# Mutating a minibinder against a DUF1007 family protein

The starting design is a helical, 69-residue minibinder that rests its first, second and fourth helices against a DUF1007 family protein from Paracoccaceae. The structures and binding effects described here, however plausible, are computed rather than measured.

Target sequence: MPEPRRARFRTGLALAACLSAGSAAAHPHVFIDGGANPVFDAEGRITALQVTWIYDPFTSLYMAEELGLPSDPDTPLSAEERASLARYQTEWAEGFEGDSYLTRDGTPAALSGPLEADAEISEGRVVIRFLRRVETPFRPAPEAEIAVYDPSYYTAYAITDAPEAEGNAAGCSLTLESFEPTQDLAALQQSLFDIPADEDPDQDLGGLFADRIEIRCD

Starting design: MSLLEYILASMDRESMLKVLEVVEEVYDEGDYESVEELAEIVKEQLKDDSKITLGQVQYIAERYVEENQ

Modelled complex:
Amino acid sequence: MPEPRRARFRTGLALAACLSAGSAAAHPHVFIDGGANPVFDAEGRITALQVTWIYDPFTSLYMAEELGLPSDPDTPLSAEERASLARYQTEWAEGFEGDSYLTRDGTPAALSGPLEADAEISEGRVVIRFLRRVETPFRPAPEAEIAVYDPSYYTAYAITDAPEAEGNAAGCSLTLESFEPTQDLAALQQSLFDIPADEDPDQDLGGLFADRIEIRCD
Amino acid sequence: MSLLEYILASMDRESMLKVLEVVEEVYDEGDYESVEELAEIVKEQLKDDSKITLGQVQYIAERYVEENQ
Repeated sequence: MPEPRRARFRTGLALAACLSAGSAAAHPHVFIDGGANPVFDAEGRITALQVTWIYDPFTSLYMAEELGLPSDPDTPLSAEERASLARYQTEWAEGFEGDSYLTRDGTPAALSGPLEADAEISEGRVVIRFLRRVETPFRPAPEAEIAVYDPSYYTAYAITDAPEAEGNAAGCSLTLESFEPTQDLAALQQSLFDIPADEDPDQDLGGLFADRIEIRCD
Repeated sequence: MSLLEYILASMDRESMLKVLEVVEEVYDEGDYESVEELAEIVKEQLKDDSKITLGQVQYIAERYVEENQ
């Protein structure tokens, strides 16, 4: 007897989009809520980002089915199941930039890959949390910016968590700047939806639609 | 909110699983010439379930084919 077949395991849906030749949608197919919050040390320097990815309900279901997780949404995941789910989305392929970005006065700050990854399923949605170390800690004076986006716009992110600093953020403020399309940007966003599934856009334009957190320190 | 975001928000878990299982079965049989045809075949098999729309089936079929190419 043939066994029921499940779809083959794929390295993270964002990474699958990066690897697919001509099959990656040029428009978003995955939707992720959450945020990326700064972590400060005792000297008031940013040392890490705390990243939260809350996947859309279908992508969450698909991941759970891929990993053979309990079908009952009320059954708590075991420690091993949480670890497997976290690894599924945090074993990044070469070249993936992590879809979270930190700039210091307009200059990119280097971030590590994911650290201390953990996962849960909450209200039918997969929730992944991890840290990214800021490789050269700095005080964001006069400013820094966090942005969360997929350059290819296969995944659409929204910062839905209120911005929050951890550690010593004395003298700093955080402001969420939600994406507000101008007429030209709305037309550009729509044109990405119209790109055939077997083509990529000529430019990585997903950053134009990003929510951002502005950080200003004395 | 895009139409895709609305489709995702309107679908319960039981319906998503039901559609996914039928999509997987029809995909494995391979008797279709496009994702649109795959979705129509799946929708026809699920026609007695009034909660399931063709748009929902098409989204899941598209995602499944993309993930399994």

Binder Leu4, Glu5 and Leu8 gather around target Phe31, on a strand. Binder Met16, Tyr59, Ile60 and Arg63 surround target Phe58, on a helix. The binder's fourth helix also reaches target Tyr62 and the loop residues His29 and Tyr154.

## E66H

Problem: What does E66H do to the binder's predicted affinity?

Solution: It raises it. Binder Glu66, in helix 4, hydrogen-bonds to target His29 and Tyr154. Histidine gives up both bonds but still lies against Tyr154, so a ring may suit this spot better than a carboxylate. This mutant becomes the current lead.

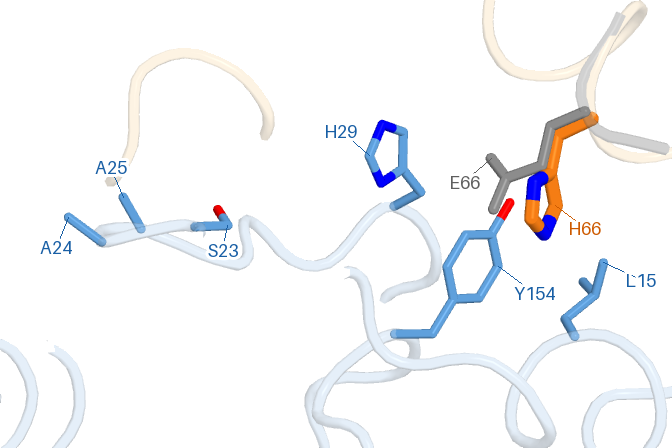
E66H near target His29 and Tyr154, with the old side chain gray, the new one orange and target residues blue. Here and below, any dashes link polar atoms that lie close in one sampled model; the description keeps to bonds found in a majority of the models.

## E5I

Problem: Is E5I expected to let the binder engage the target more strongly?

Solution: No, far less strongly. Isoleucine touches target Phe31 as the glutamate does, but the binder shifts and its Leu8 loses that ring. Extra hydrophobicity in helix 1 apparently cannot offset the disturbed fit. The lead keeps Glu5.

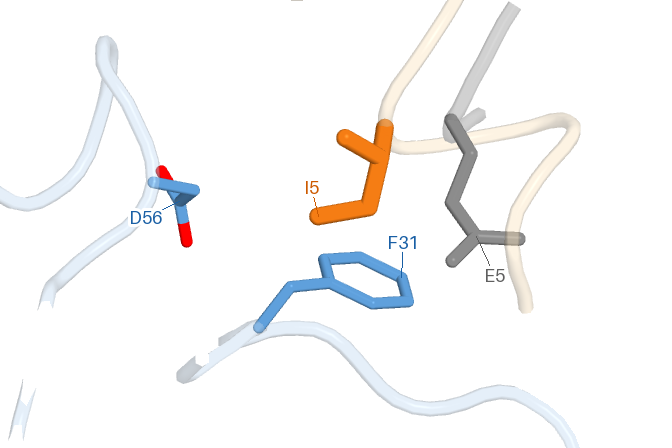
E5I beside target Phe31 and Asp56.

## M16L

Problem: Which direction does predicted binding move with M16L?

Solution: Sharply downward. Binder Met16, in helix 2, nestles against target Pro57 and Phe58, and with leucine the binder cannot be placed reliably. A branched side chain may not fit where flexible methionine does, so Met16 stays.

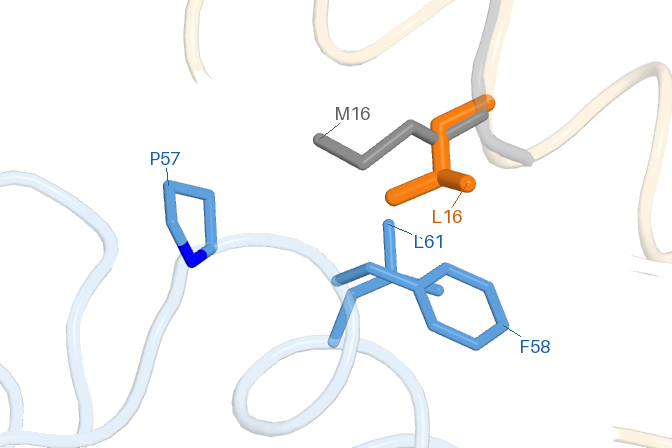
M16L overlaid on the lead's pose, near target Pro57, Phe58 and Leu61.

## Y59L

Problem: Is modelled binding lower or higher after Y59L?

Solution: Much lower. Binder Tyr59, in helix 4, hydrogen-bonds to the backbone of target His29 and leans on target Phe58. Leucine has neither hydroxyl nor ring, which probably explains why no convincing complex emerges. Tyr59 is retained.

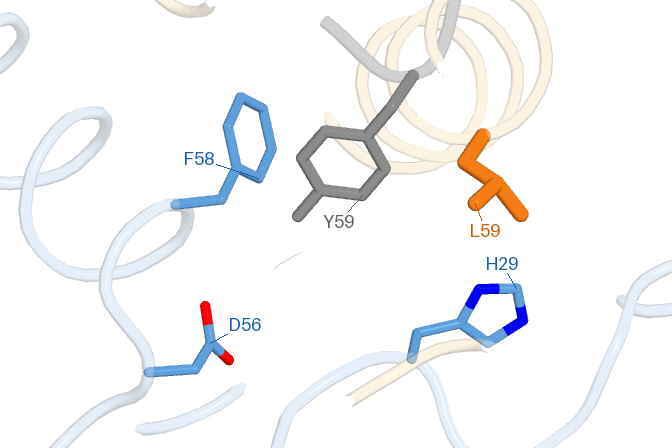
Y59L with target His29, Asp56 and Phe58.

## Y27Q

Problem: What does Y27Q do to computed affinity?

Solution: It lowers it greatly, and the binder's placement becomes uncertain. Binder Tyr27, in helix 2, has no consistent contact with the target, so the interface offers no explanation. The ring may support the binder's own fold, and the lead keeps it.

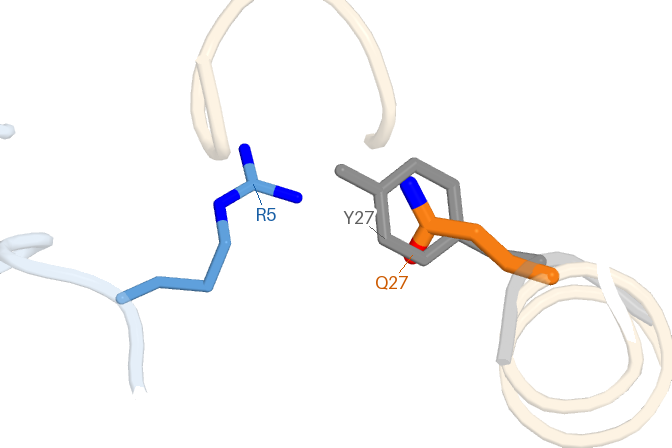
Y27Q overlaid on the lead's pose, with target Arg5.

## R63F

Problem: Will R63F strengthen the predicted interaction?

Solution: Yes. Binder Arg63, in helix 4, touches target His29 and Phe58 and hydrogen-bonds to target Thr59 and the His29 backbone. Phenylalanine trades those bonds for packing against target Val30, Phe58, Thr59 and Tyr62, suggesting that this patch prefers a nonpolar partner. Elsewhere, binder Leu4 meets target His27, and binder Glu62 gains hydrogen bonds to target His27 and His29. R63F joins E66H in the current lead.

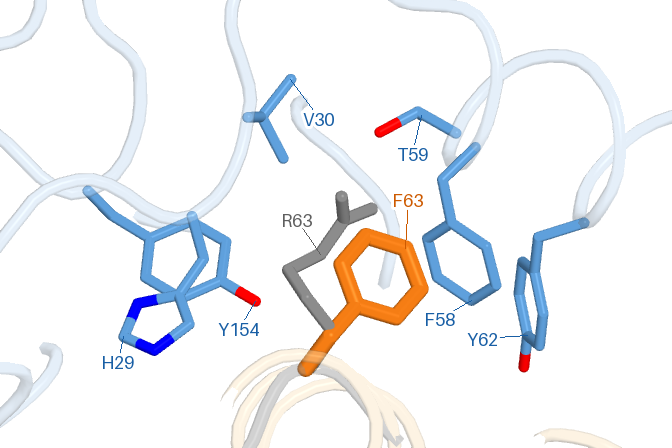
R63F among target Val30, Phe58, Thr59 and Tyr62, with the old binder overlaid on the new pose.

## E24H

Problem: Which way does computed binding move with E24H?

Solution: Steeply downward. Binder Glu24, in helix 2, sits near the similarly negative target Glu66. Removing that charge might seem helpful, yet the histidine mutant finds no dependable binding position. The contacts do not explain this, and the mutation is dropped.

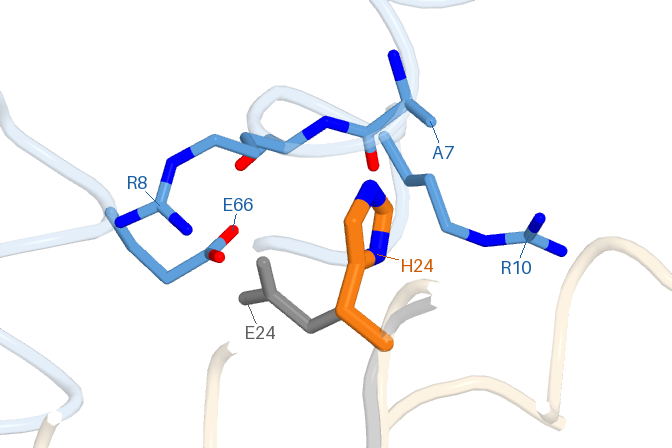
E24H overlaid on the lead's pose, near target Arg8, Arg10 and Glu66.

## N68H

Problem: Is predicted binding lower or higher after N68H?

Solution: Neither; it is essentially the same. At the end of binder helix 4, histidine preserves asparagine's hydrogen bond to target Tyr62, which may make them interchangeable. Binder Leu8 also picks up target Phe58 without evident benefit. The lead is unchanged.

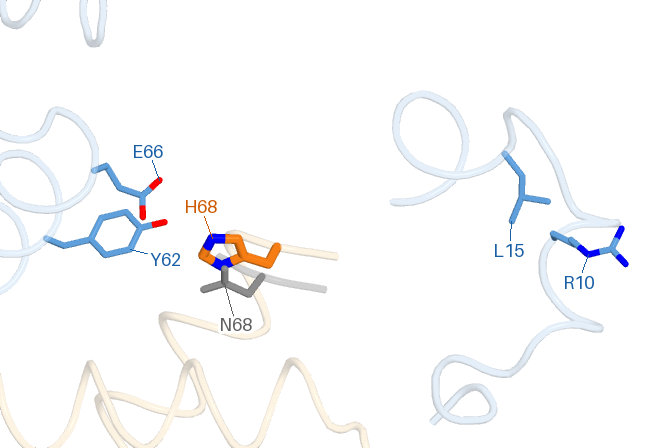
N68H beside target Tyr62 and Glu66.

## L4N

Problem: What does L4N do to the binder's expected affinity?

Solution: It raises it greatly. Binder Leu4, in helix 1, rests on target His27 and Phe31. Asparagine keeps the Phe31 contact and hydrogen-bonds to the backbone of target Pro28, plausibly anchoring the helix to that loop.

The binder also shifts, which may contribute. Its Leu8 reaches target Phe58 and its Asn68 bonds to target Arg5, while its Met16 loses target Leu61 and its Glu62 loses the bond to target His27. The current lead now carries L4N, R63F and E66H.

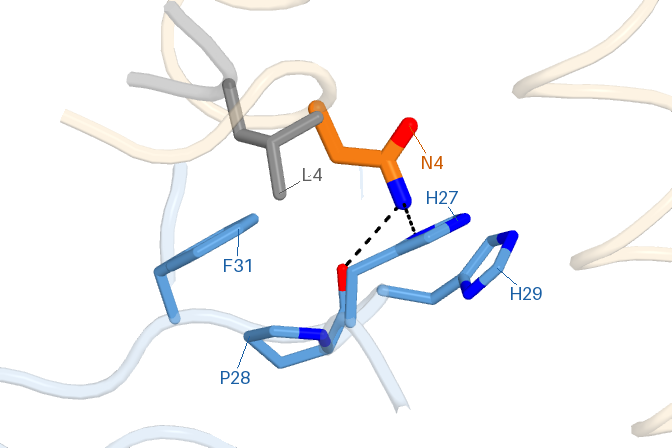
L4N with target His27, Pro28 and Phe31.

## N68K

Problem: Is N68K predicted to make the binder hold more strongly?

Solution: No, about as strongly. Binder Asn68 hydrogen-bonds to target Arg5 and Tyr62. Lysine keeps the Tyr62 bond and forms a salt bridge with target Glu66, but brings positive charge near Arg5. Gain and cost may cancel, and Asn68 stays.

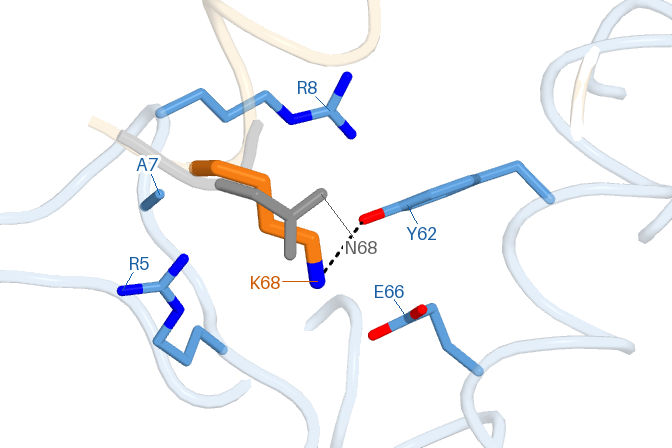
N68K among target Arg5, Tyr62 and Glu66.

## M16Y

Problem: Which direction does modelled binding move with M16Y?

Solution: Far downward. Replacing binder Met16, which lies against target Pro57 and Phe58, again leaves no trustworthy arrangement. Since both leucine and bulky tyrosine fare badly, the site seems to need a slender, flexible chain. The lead keeps methionine.

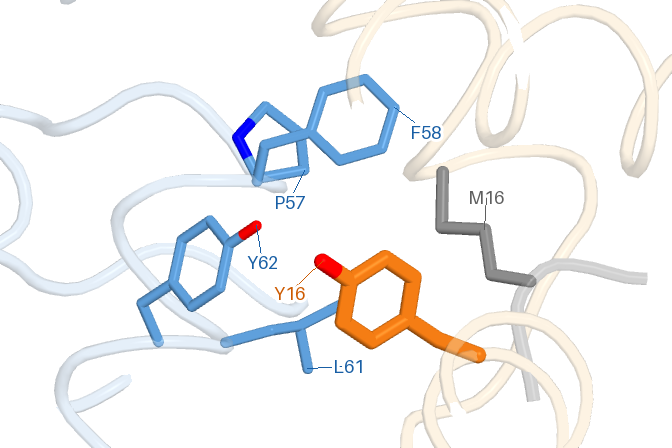
M16Y near target Pro57, Phe58, Leu61 and Tyr62.

## L17H

Problem: Is computed binding lower or higher after L17H?

Solution: Neither; it hardly changes. Binder Leu17, in helix 2, touches target Leu61 and Glu65. Histidine keeps the first contact and hydrogen-bonds to Glu65, but binder Glu24 now lies near that same negative residue, perhaps offsetting the bond. L17H is not carried forward.

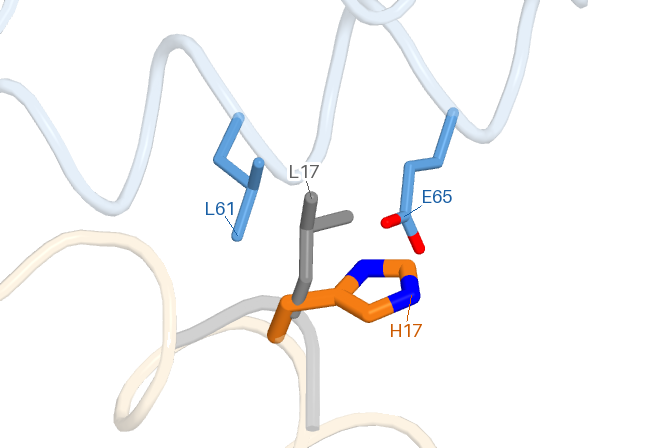
L17H beside target Leu61 and Glu65.

## L8G

Problem: What does L8G do to predicted affinity?

Solution: It lowers it severely. Binder Leu8 spans target Phe31, Asp56 and Phe58, whereas glycine holds none of them and may loosen helix 1. The binder shifts: its Asn4 and Glu5 leave Phe31, and the bond to target Pro28 disappears. New contacts from binder Met1 and Tyr6 to Phe31, and binder Leu3 to Asp56, apparently cannot compensate. Leu8 remains.

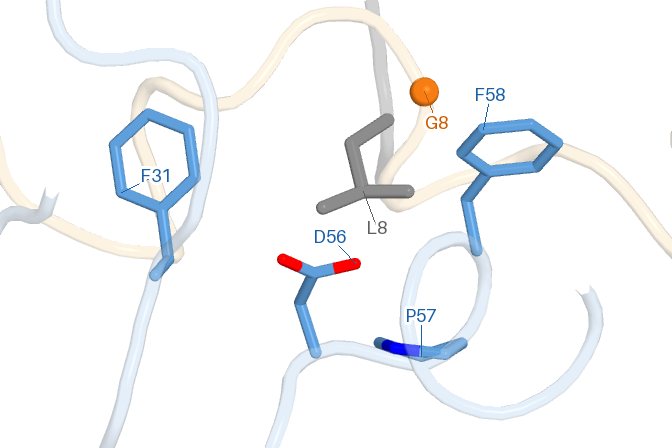
L8G with target Phe31, Asp56 and Phe58.

## F63I

Problem: Will F63I give stronger modelled binding?

Solution: No, about the same. Binder Phe63 contacts target Phe9, Val30, Phe58, Thr59 and Tyr62. In a shifted pose, isoleucine contacts target Phe9, His29 and Phe58, while binder Glu62 stops packing against His29. Nonpolar bulk may therefore matter more here than aromaticity. The lead retains Phe63.

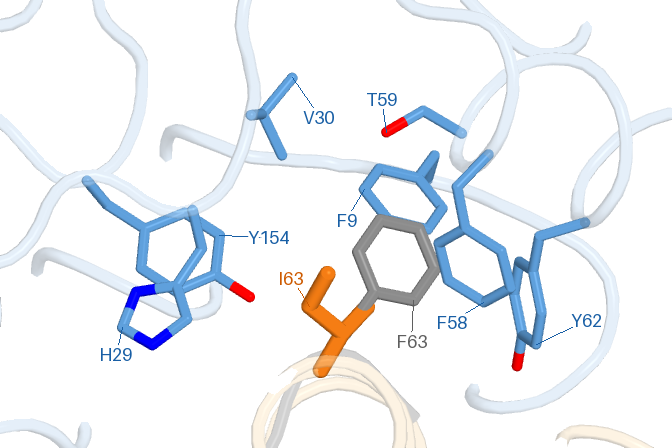
F63I among target Phe9, His29, Val30, Phe58 and Tyr62.

## I60W

Problem: Which way does expected binding move with I60W?

Solution: Strongly downward. Binder Ile60, in helix 4, sits against target Phe58, and the tryptophan mutant has no well-defined position on the target. Its large double ring probably overcrowds the centre of the interface. Ile60 stays.

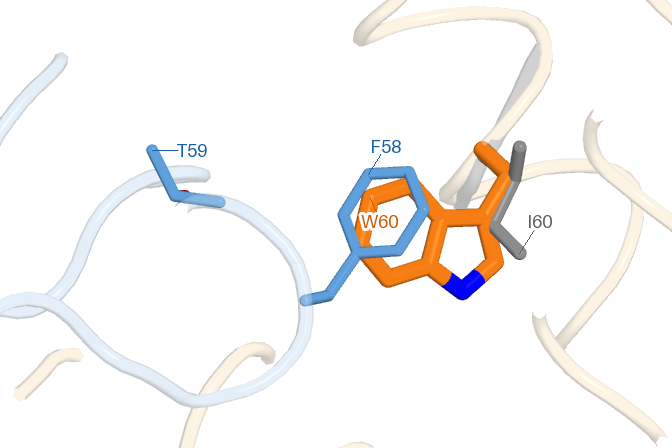
I60W overlaid on the lead's pose, beside target Phe58 and Thr59.

## E24Y

Problem: Is predicted binding lower or higher after E24Y?

Solution: Neither; it holds steady. Tyrosine removes the negative charge near target Glu66 but makes no lasting contact itself. Binder Ser2 gains target Pro28, while binder Asn68 loses its bond to target Arg5. As neither histidine nor tyrosine helps, repulsion at this position seems a minor burden. The lead is unchanged.

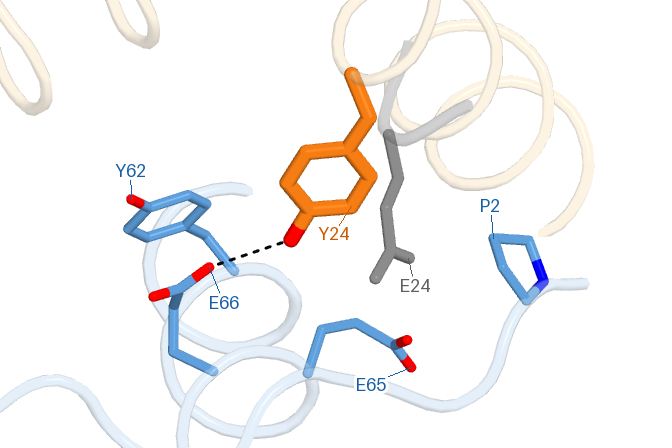
E24Y near target Tyr62, Glu65 and Glu66.

## L4N, R63F and E66H together

The best design of the series carries these three mutations. It is predicted to bind far better than the starting design, and its interface is modelled with confidence.

Final design: MSLNEYILASMDRESMLKVLEVVEEVYDEGDYESVEELAEIVKEQLKDDSKITLGQVQYIAEFYVHENQ

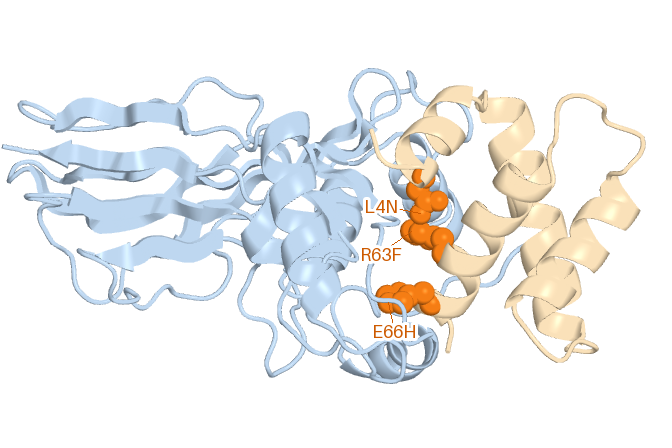
The final complex, with the target pale blue, the binder pale orange and the L4N, R63F and E66H side chains as orange spheres.

## What this target wants from a binder

The predictions favor a closely fitted nonpolar collar around target Phe58, built from binder Leu8, Met16, Leu20, Tyr59, Ile60 and Phe63. Within it, position 16 does best with flexible methionine, 59 with a tyrosine that also bonds to the target backbone, and 63 with phenylalanine or isoleucine.

Around that core, they favor polar side chains that both pack and hydrogen-bond: binder Asn4 at target Pro28 and Phe31, and binder His66, which bonds to target Tyr154 in the final model. Binder position 68 accepts asparagine, histidine or lysine, each bonding to target Tyr62, and position 17 accepts leucine or histidine.

The predictions disfavor stripping the side chain from binder position 8, crowding 60 with tryptophan, or placing isoleucine at 5, histidine at 24 or glutamine at 27. Those last two show that a residue can matter even when it does not pack against the target.